The target is an EscE/YscE/SsaE family type III secretion system needle protein co-chaperone from Burkholderiales, or possibly one domain of it.

Target sequence: MPFKELNAQMQLVDELIPIRDKLQSLLMTNPVLNDQRYRASKVNLEKAMHSIISAADAIGYTPRQDE

Starting antibody Fv, numbered sequentially along each chain (H: marks heavy-chain residues and L: light-chain residues, while target residues have no prefix): VH: QVQLVQSGSELKKPGASVKVSCKASGYTFTDYYIHWVRQAPGQGLEWMGWIKAYTGKPTYADDFKGRFVFSLDTSVSTAYLQISSLKAEDTAVYYCARADKTWKNFDYWGQGTLVTVSS VL: DIVMTQSPLSLPVTPGEPASISCKSSQSVLNKRLRLNYLAWYLQKPGQSPQLLIYWMNMRYSGVPDRFSGSGSGTDFTLKISRVEAEDVGVYYCKQGYRGYAFGQGTKLEIK

Modelled complex:
Amino acid sequence: MPFKELNAQMQLVDELIPIRDKLQSLLMTNPVLNDQRYRASKVNLEKAMHSIISAADAIGYTPRQDE
Amino acid sequence: QVQLVQSGSELKKPGASVKVSCKASGYTFTDYYIHWVRQAPGQGLEWMGWIKAYTGKPTYADDFKGRFVFSLDTSVSTAYLQISSLKAEDTAVYYCARADKTWKNFDYWGQGTLVTVSS
Amino acid sequence: DIVMTQSPLSLPVTPGEPASISCKSSQSVLNKRLRLNYLAWYLQKPGQSPQLLIYWMNMRYSGVPDRFSGSGSGTDFTLKISRVEAEDVGVYYCKQGYRGYAFGQGTKLEIK
């Protein structure tokens, strides 16, 4: 992998992490998301957070359990 | 409704073999890993390894390299644990559980299969 | 290999009182790039399969009551139950998923 391309991949991962952090904070603390009337919204936001992590893992190098 | 249903209990003599099944339903089987976890009577949980449902490639914890074989049949969404040359110390409940590689958590578990090995 | 060590191994509690369980890992379970601790807590109620309670150190799994909380960093983790109920009886396991997978020995929570 070219050195410039690896730096671009790492920069994209660094942009994705704050987005995940915001979702995680909302899921932990926002009272609307803990109201059962909005359970479908909470589930969808959890999936979004998991998808961001999956995307970040697929793009950049991270220590992996199954290496 | 995700569900993992395991085969029934087994009573075996030392030296025999056993094959435990874990049938998955309610999700896309090939998107996840199946993990195997052992629990001897009165003991804690012991991770045995996993198999990638997409590729069929197993990975074993060090203590389970040898007599323990993970396999699968994607046409029926089923994972298998085979234990050969059974020993009394293999007496345990064997669980299957699912996880994806990024999330890494066992959100759904089978009901467990008791394998008893006695003379 | 990462060894997970729980304390206490036996935890008798009075209903309505808090409980706290410690889990220590022999190595960090923090993915620094993703800023995630690959630490989870499971409860195995008598006669049942384990069930997920907490993942990524402090996220409650769907359906888990808010009296359960997780905290910690790197190698030192805590599960807290703010007010123990009879249905909380069972064995609690921490688990790391950072390098391979490993469970702690379990902490048996009993009503005294």
């Amino acid at each position: 992998m070219p050195f410039k391309e690896l730096n671009a991949q790492m920069q994209l991962v660094d942009e994705l992490i704050p987005i995940r952090d915001k979702l995680q904070s909302l899921l932990m603390t926002n009272p609307v998301l803990n109201d059962q009337r909005y359970r479908a919204s909470k589930v969808n936001l959890e999936k979004a957070m998991h998808s961001i992590i999956s995307a970040a893992d697929a793009i950049g190098y991270t220590p992996r359990q199954d290496e | 409704q995700v569900q993992l249903v395991q085969s029934g209990s087994e009573l075996k003599k030392p030296g025999a073999s056993v094959k435990v099944s874990c049938k998955a339903s309610g999700y896309t089987f090939t998107d996840y890993y199946i993990h195997w976890v052992r629990q001897a009577p009165g003991q804690g949980l012991e991770w045995m390894g996993w198999i990638k449902a997409y590729t069929g490639k197993p990975t074993y914890a060090d203590d389970f390299k040898g007599r323990f074989v993970f396999s699968l049949d994607t046409s029926v969404s089923t994972a298998y644990l085979q234990i050969s040359s059974l020993k009394a110390e293999d007496t345990a409940v064997y669980y299957c559980a699912r996880a994806d590689k990024t999330w890494k958590n066992f959100d759904y578990w089978g009901q467990g299969t008791l394998v008893t090995v006695s003379s | 290999d990462i060894v997970m060590t729980q304390s206490p191994l036996s935890l008798p509690v009075t209903p309505g009182e808090p409980a706290s369980i410690s889990c220590k890992s022999s190595q960090s379970v923090l993915n620094k790039r993703l800023r995630l601790n690959y630490l989870a807590w499971y409860l195995q109620k008598p006669g049942q399969s384990p069930q997920l309670l907490i993942y990524w150190m402090n996220m409650r799994y769907s359906g888990v009551p808010d009296r359960f909380s997780g905290s910690g960093s790197g190698t030192d983790f805590t599960l807290k139950i703010s007010r123990v109920e009879a249905e909380d009886v069972g064995v609690y396991y921490c688990k790391q998923g950072y390098r391979g997978y490993a469970f702690g020995q379990g902490t048996k929570l009993e009503i005294k």

Nothing here has been tested at the bench: all structures and all effects on binding are computed predictions.

## Design 1: L:Gly97Asp

L:Gly97Asp puts an acidic side chain into CDR-L3. The starting antibody cannot be placed reliably on the target, so the glycine has no known contacts. When the mutation is modeled, the stability of the complex is about the same.

The placement remains uncertain, so we learn little about the surroundings of this position. The starting sequence stays as the working design.

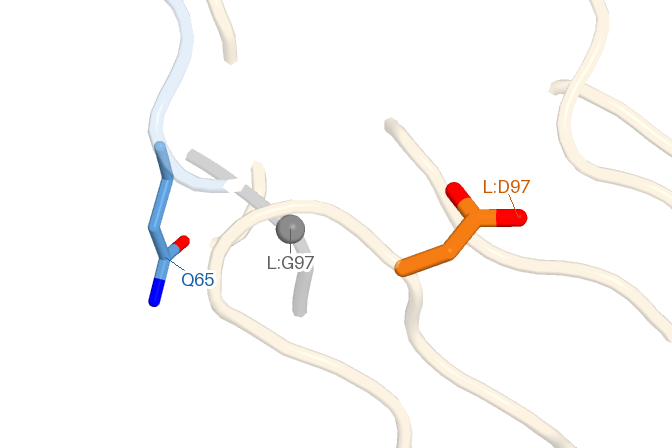
L:Gly97Asp near target Gln65, with the old residue in gray, the new side chain in orange and the target in blue. Only one of the repeated predictions is pictured each time, with dashes for its possible hydrogen bonds; some don't hold up in repeat predictions, and the text doesn't count them.

## Design 2: L:Arg33Lys/L:Leu36Ile

L:Arg33Lys/L:Leu36Ile makes two conservative changes in CDR-L1, where neither original residue has contacts we can trust. The predicted verdict is improved binding.

A definite binding mode now appears. L:Lys33 lies against target Val13 and Asp57 and hydrogen-bonds to the backbone of Ala56, Asp57 and Ile59, while L:Ile36 rests on Ile53. An amine suits the exposed carbonyls at the end of a helix, and isoleucine suits a nonpolar neighbor. Either could explain the gain, since the mutations arrive together. Both enter the working design.

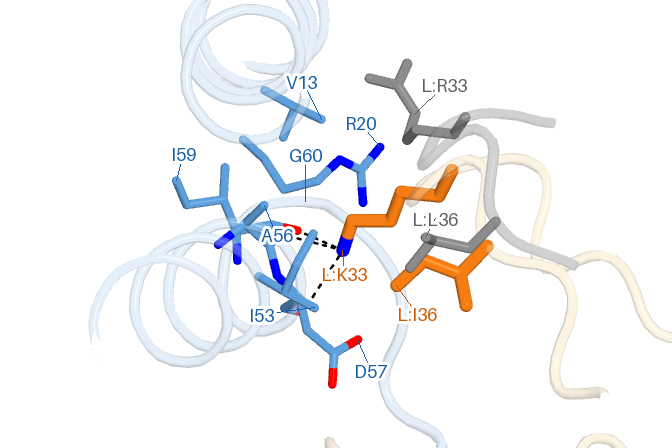
L:Arg33Lys/L:Leu36Ile with target Val13, Arg20, Ile53, Ala56, Asp57 and Ile59.

## Design 3: L:Asn58Glu

L:Asn58Glu replaces a CDR-L2 asparagine that hydrogen-bonds to target Gln24 and leans on Met28. In the model, the mutation seems to leave affinity essentially intact.

The glutamate only grazes those two residues. Since the hydrogen bond disappears at no evident cost, it probably contributes little, as is common when water can replace a polar partner. L:Asn58 stays.

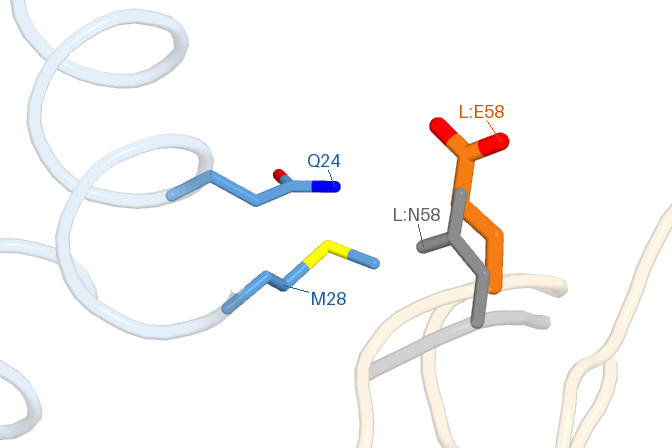
L:Asn58Glu beside target Gln24 and Met28.

## Design 4: L:Tyr98Phe

L:Tyr98Phe removes the hydroxyl from a CDR-L3 tyrosine that just brushes target Glu67. For the binder carrying it, predicted association is on par with the working design.

The phenylalanine has no lasting contact with the target. Glu67 ends the target chain and may be mobile, so a glancing contact there is probably worth little. The tyrosine is retained.

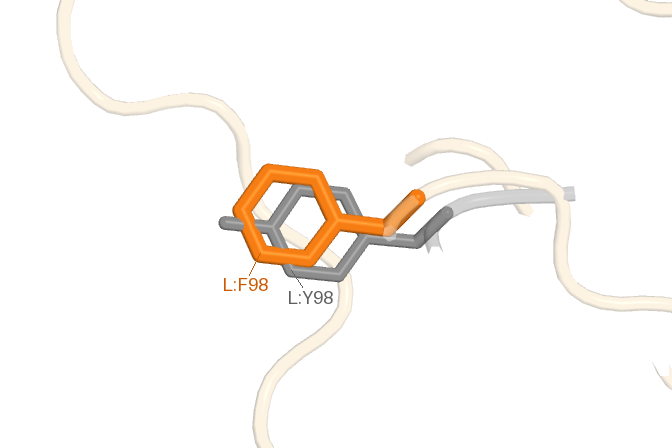
L:Tyr98Phe, with no target residue near enough to be shown.

## Design 5: H:Lys104Ser/L:Ile36Phe

H:Lys104Ser/L:Ile36Phe changes a CDR-H3 lysine that has no regular target partner, along with the isoleucine resting on target Ile53. Under this pair, predicted affinity moves sharply downward.

The model can no longer settle on a binding mode. A phenyl ring may be too bulky for the space beside Ile53, or the lysine may help hold its loop in shape. The two effects cannot be separated, and neither mutation is kept.

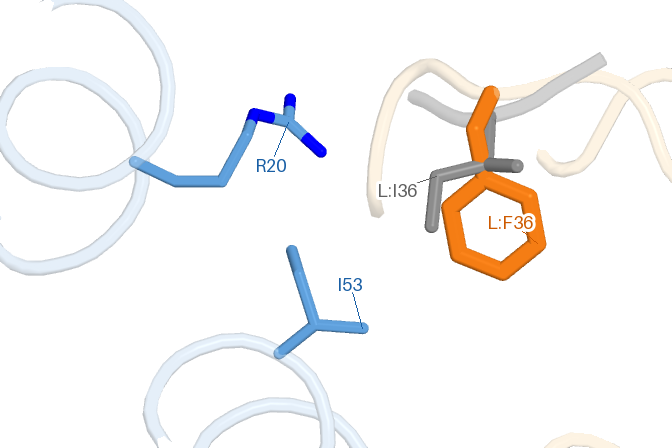
L:Ile36Phe with target Arg20 and Ile53.

## Design 6: H:Asn105Met

H:Asn105Met swaps a polar CDR-H3 residue, which makes no consistent target contact, for a flexible nonpolar one. When it is modeled, the complex is greatly stabilized.

The methionine itself only skims target His50, and the larger changes involve its neighbors. H:Thr102 now sits against Asp57 and hydrogen-bonds to it, and H:Trp103 gains a hydrogen bond to the His50 backbone. The likely explanation is indirect: methionine favors a loop shape that presents these residues to the target helix. H:Met105 joins the working design.

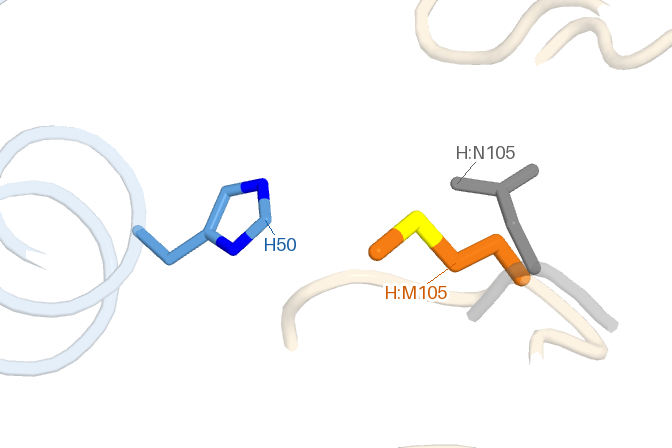
H:Asn105Met near target His50.

## Design 7: L:Leu34Tyr

L:Leu34Tyr enlarges a CDR-L1 residue whose side chain contacts target Ala56 and Asp57 and whose backbone hydrogen-bonds to Arg20. The computed verdict is greatly reduced binding.

The tyrosine keeps those contacts, reaches Ile17 and Ile53, and forms its own hydrogen bond to Asp57. But H:Thr102 loses Asp57, and H:Trp103 loses its bond to the His50 backbone. CDR-H3 makes other contacts instead, with H:Asp100 and H:Thr102 at His50 and H:Trp103 at Glu46. The large ring probably displaces the heavy-chain loop, a reminder that one residue can gain contacts while the whole interface suffers. L:Leu34 stays.

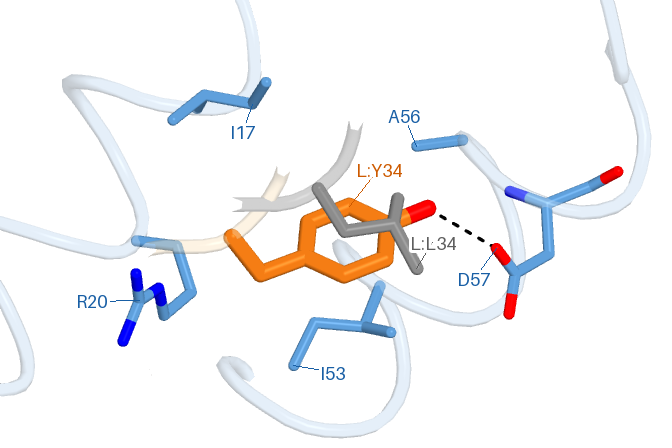
L:Leu34Tyr among target Ile17, Arg20, Ile53, Ala56 and Asp57.

## Design 8: H:Lys52His

H:Lys52His alters a CDR-H2 lysine that does not consistently reach the target. The mutation seems to leave predicted affinity about where it was.

The histidine finds no stable partner either, so the position appears to lie outside the binding surface. The working design is unchanged.

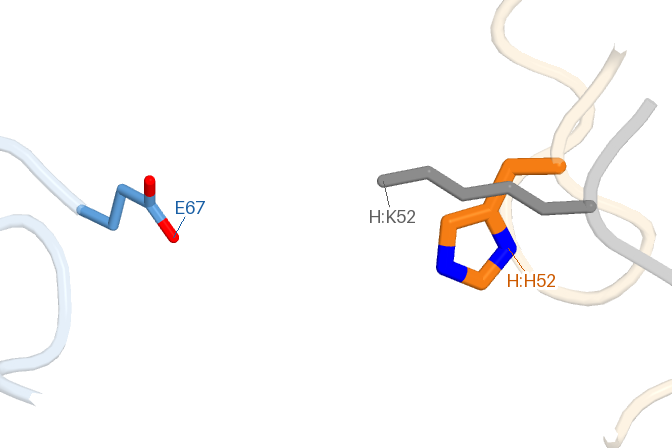
H:Lys52His with target Glu67.

## Design 9: L:Lys33Ile

L:Lys33Ile removes the lysine that contacts target Val13 and Asp57 and bonds to the backbone of Ala56, Asp57 and Ile59. For this binder, modeled association is roughly level with the working design.

The isoleucine loses those hydrogen bonds and makes only light contact with Met10, Val13 and Ile17. Perhaps the bonds barely repay the cost of stripping water from a charged amine, or the nonpolar contacts compensate. In either case the lysine looks replaceable in this background, although it remains in the working design.

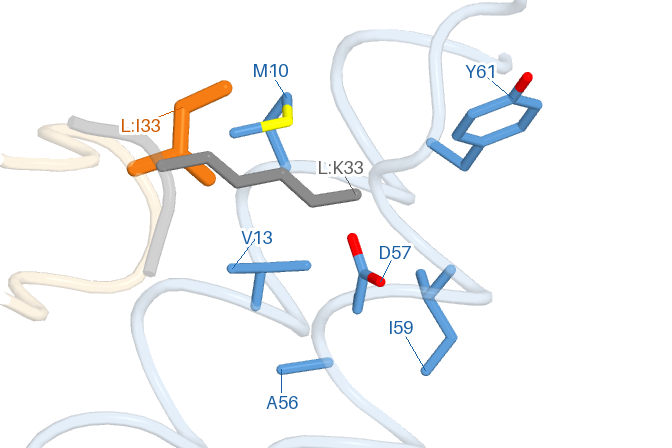
L:Lys33Ile with target Met10, Val13, Ala56, Asp57, Ile59 and Tyr61.

## Design 10: L:Tyr55Thr

L:Tyr55Thr shortens a framework residue just before CDR-L2. The tyrosine hydrogen-bonds to target Glu46 and His50 and lies against both, as well as Met49. Under this mutation, computed affinity falls steeply.

No reliable placement on the target survives. Threonine also has a hydroxyl, but it probably cannot reach the same partners or fill the space the ring leaves. A framework residue can evidently matter as much as a CDR residue, and L:Tyr55 is retained.

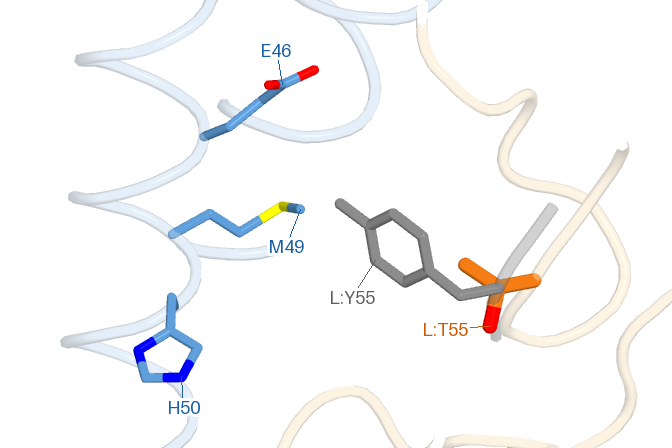
L:Tyr55Thr facing target Glu46, Met49 and His50.

## Design 11: L:Gly97Phe/L:Tyr98Asp

L:Gly97Phe/L:Tyr98Asp changes adjacent CDR-L3 residues, neither of which has a persistent target contact in the current working design. When the pair is modeled, the complex is strongly destabilized.

The new residues do not engage the target either, yet H:Thr102 loses Asp57 and H:Trp103 loses its bond to the His50 backbone. CDR-L3 usually adjoins CDR-H3, so added bulk, a new charge or the loss of the aromatic ring at L:98 could disturb that loop. We cannot assign the effect to one mutation, and both are dropped.

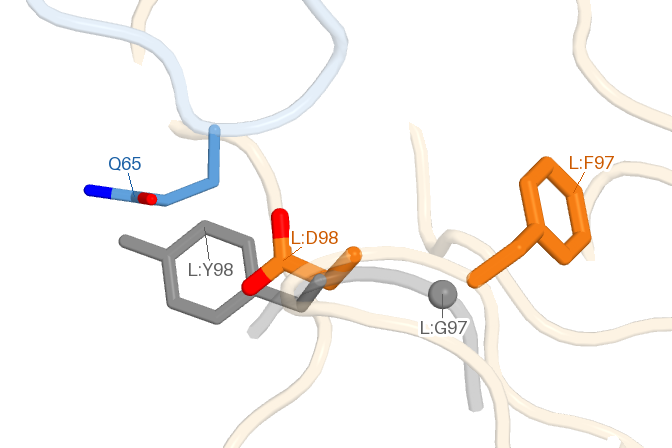
L:Gly97Phe/L:Tyr98Asp near target Gln65.

## Design 12: H:Trp103Gln

H:Trp103Gln replaces the CDR-H3 tryptophan that lies against target His50 and hydrogen-bonds to the His50 backbone and to Ser54. The predicted verdict is essentially unchanged binding.

Glutamine keeps the contact with His50 but makes neither hydrogen bond. The large ring and its bonds therefore seem dispensable. The working design keeps tryptophan.

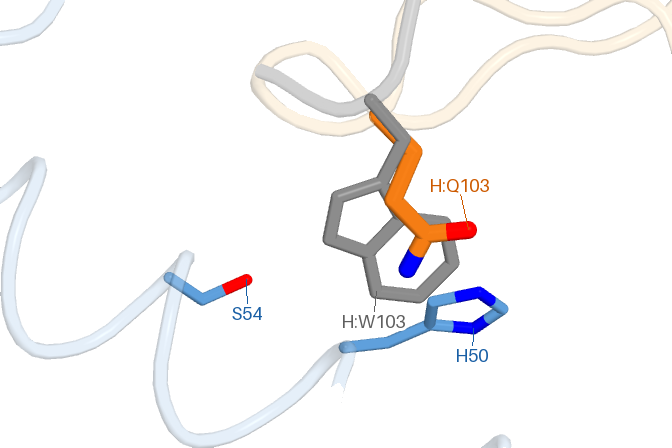
H:Trp103Gln beside target His50 and Ser54.

## Design 13: L:Tyr61Glu

L:Tyr61Glu introduces an acid in CDR-L2, where the tyrosine makes marginal contact with target Glu46. The mutation seems to have little effect on modeled affinity.

The glutamate makes no sustained target contact, and L:Tyr55 loses its hold on Glu46, possibly because the two acids repel. This suggests that the importance of L:Tyr55 lies more with His50 or with the space it fills than with Glu46. The mutation is not carried forward.

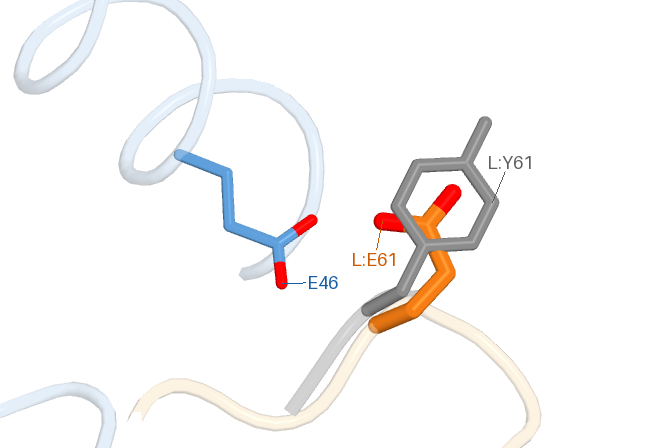
L:Tyr61Glu near target Glu46.

## Design 14: H:Trp103Asp

H:Trp103Asp places a short acidic side chain where tryptophan engages target His50 and Ser54. For the binder carrying it, predicted association is disfavored relative to the working design.

The aspartate touches His50 and hydrogen-bonds to it. Elsewhere, L:Arg35 loses a backbone hydrogen bond to Arg20, and L:Tyr55 separates from Glu46. Since neutral glutamine is tolerated, charge is a plausible cause: a carboxylate is costly to bury, and this helix already carries Glu46 and Asp57. The aspartate is not adopted.

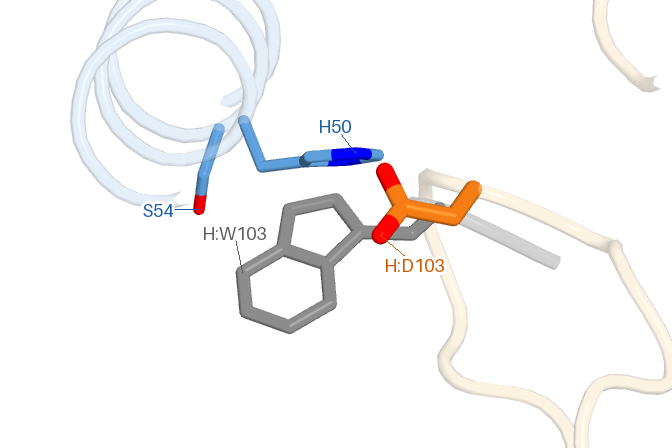
H:Trp103Asp beside target His50 and Ser54.

## Design 15: L:Asn58Tyr

L:Asn58Tyr puts an aromatic ring in place of the asparagine that bonds to target Gln24 and touches Met28. Under this mutation, predicted affinity hardly moves.

The tyrosine also hydrogen-bonds to Gln24 and lies against both residues. With asparagine, glutamate and tyrosine all performing alike, this looks like a permissive edge of the interface. L:Asn58 remains.

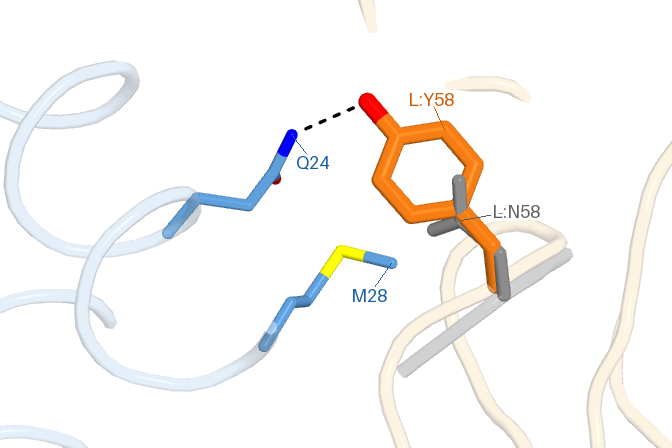
L:Asn58Tyr beside target Gln24 and Met28.

## Design 16: H:Trp103Ile

H:Trp103Ile substitutes a branched aliphatic side chain for the tryptophan that contacts target His50 and bonds to its backbone and to Ser54. When it is modeled, the complex is stabilized.

Isoleucine keeps only the contact with His50. In the light chain, L:Arg35 gains a salt bridge to Asp14 and L:Lys32 comes to rest on Glu67, while L:Tyr55 loses Met49. A compact nonpolar residue may cover His50 while letting the antibody settle more favorably. That would fit the whole series, in which bulky tryptophan and polar glutamine are comparable and charged aspartate is poorer. H:Ile103 enters the working design.

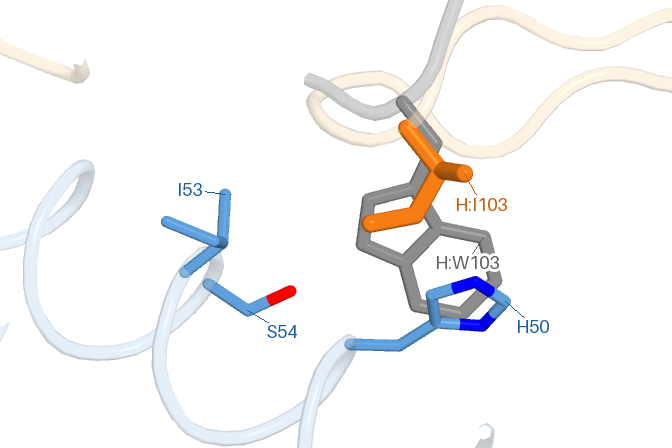
H:Trp103Ile with target His50, Ile53 and Ser54.

## What the target asks of a binder

The best design overall carries H:Trp103Ile/H:Asn105Met/L:Arg33Lys/L:Leu36Ile. It has a confidently modeled interface and is predicted to bind far better than the starting antibody.

Final sequence: VH: QVQLVQSGSELKKPGASVKVSCKASGYTFTDYYIHWVRQAPGQGLEWMGWIKAYTGKPTYADDFKGRFVFSLDTSVSTAYLQISSLKAEDTAVYYCARADKTIKMFDYWGQGTLVTVSS VL: DIVMTQSPLSLPVTPGEPASISCKSSQSVLNKKLRINYLAWYLQKPGQSPQLLIYWMNMRYSGVPDRFSGSGSGTDFTLKISRVEAEDVGVYYCKQGYRGYAFGQGTKLEIK

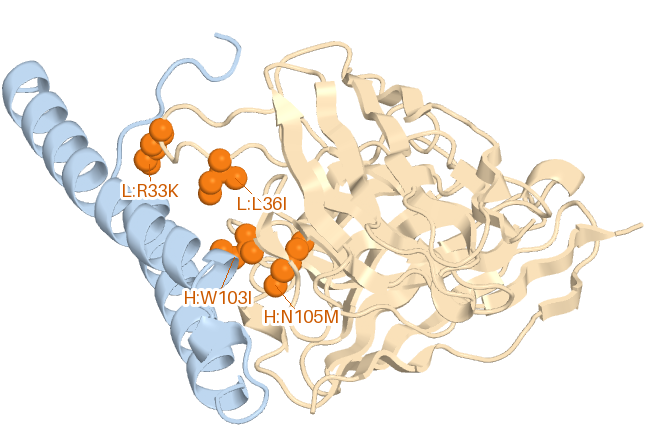
The final complex, with the target in pale blue, the binder in pale orange and the side chains that differ from the start as orange spheres.

The modeled interface centers on the target helix face bearing Met49, His50, Ile53, Ala56 and Asp57. The predictions favor tyrosine at L:55 and a compact nonpolar residue at H:103, both against His50. They also favor methionine at H:105, apparently to position the small hydroxyl side chain of H:Thr102 at Asp57. Modestly sized aliphatic residues suit L:34, against Ala56 and Asp57, and probably L:36, against Ile53.

Other contacts surround this center, though no mutation tests them directly. L:Trp56 covers Met49, His50 and Ile53, and L:Met59 meets Gln24, Leu27, Met28 and Met49. L:Arg35 pairs with Asp14, and the CDR-L1 backbone bonds to Arg20. At the target's tail, L:Lys32 and L:Tyr98 bond to the backbone of Glu67 and Gln65, respectively. Positions L:33, L:58, L:61 and H:52 tolerate the substitutions tried on the working design.

The predictions argue against threonine at L:55, a large ring at L:34 and an acid at H:103. They also disfavor H:Lys104Ser/L:Ile36Phe and L:Gly97Phe/L:Tyr98Asp as pairs. Overall, they favor close nonpolar fit along the helix and a CDR-H3 that stays in reach of Asp57, more than additional hydrogen bonds.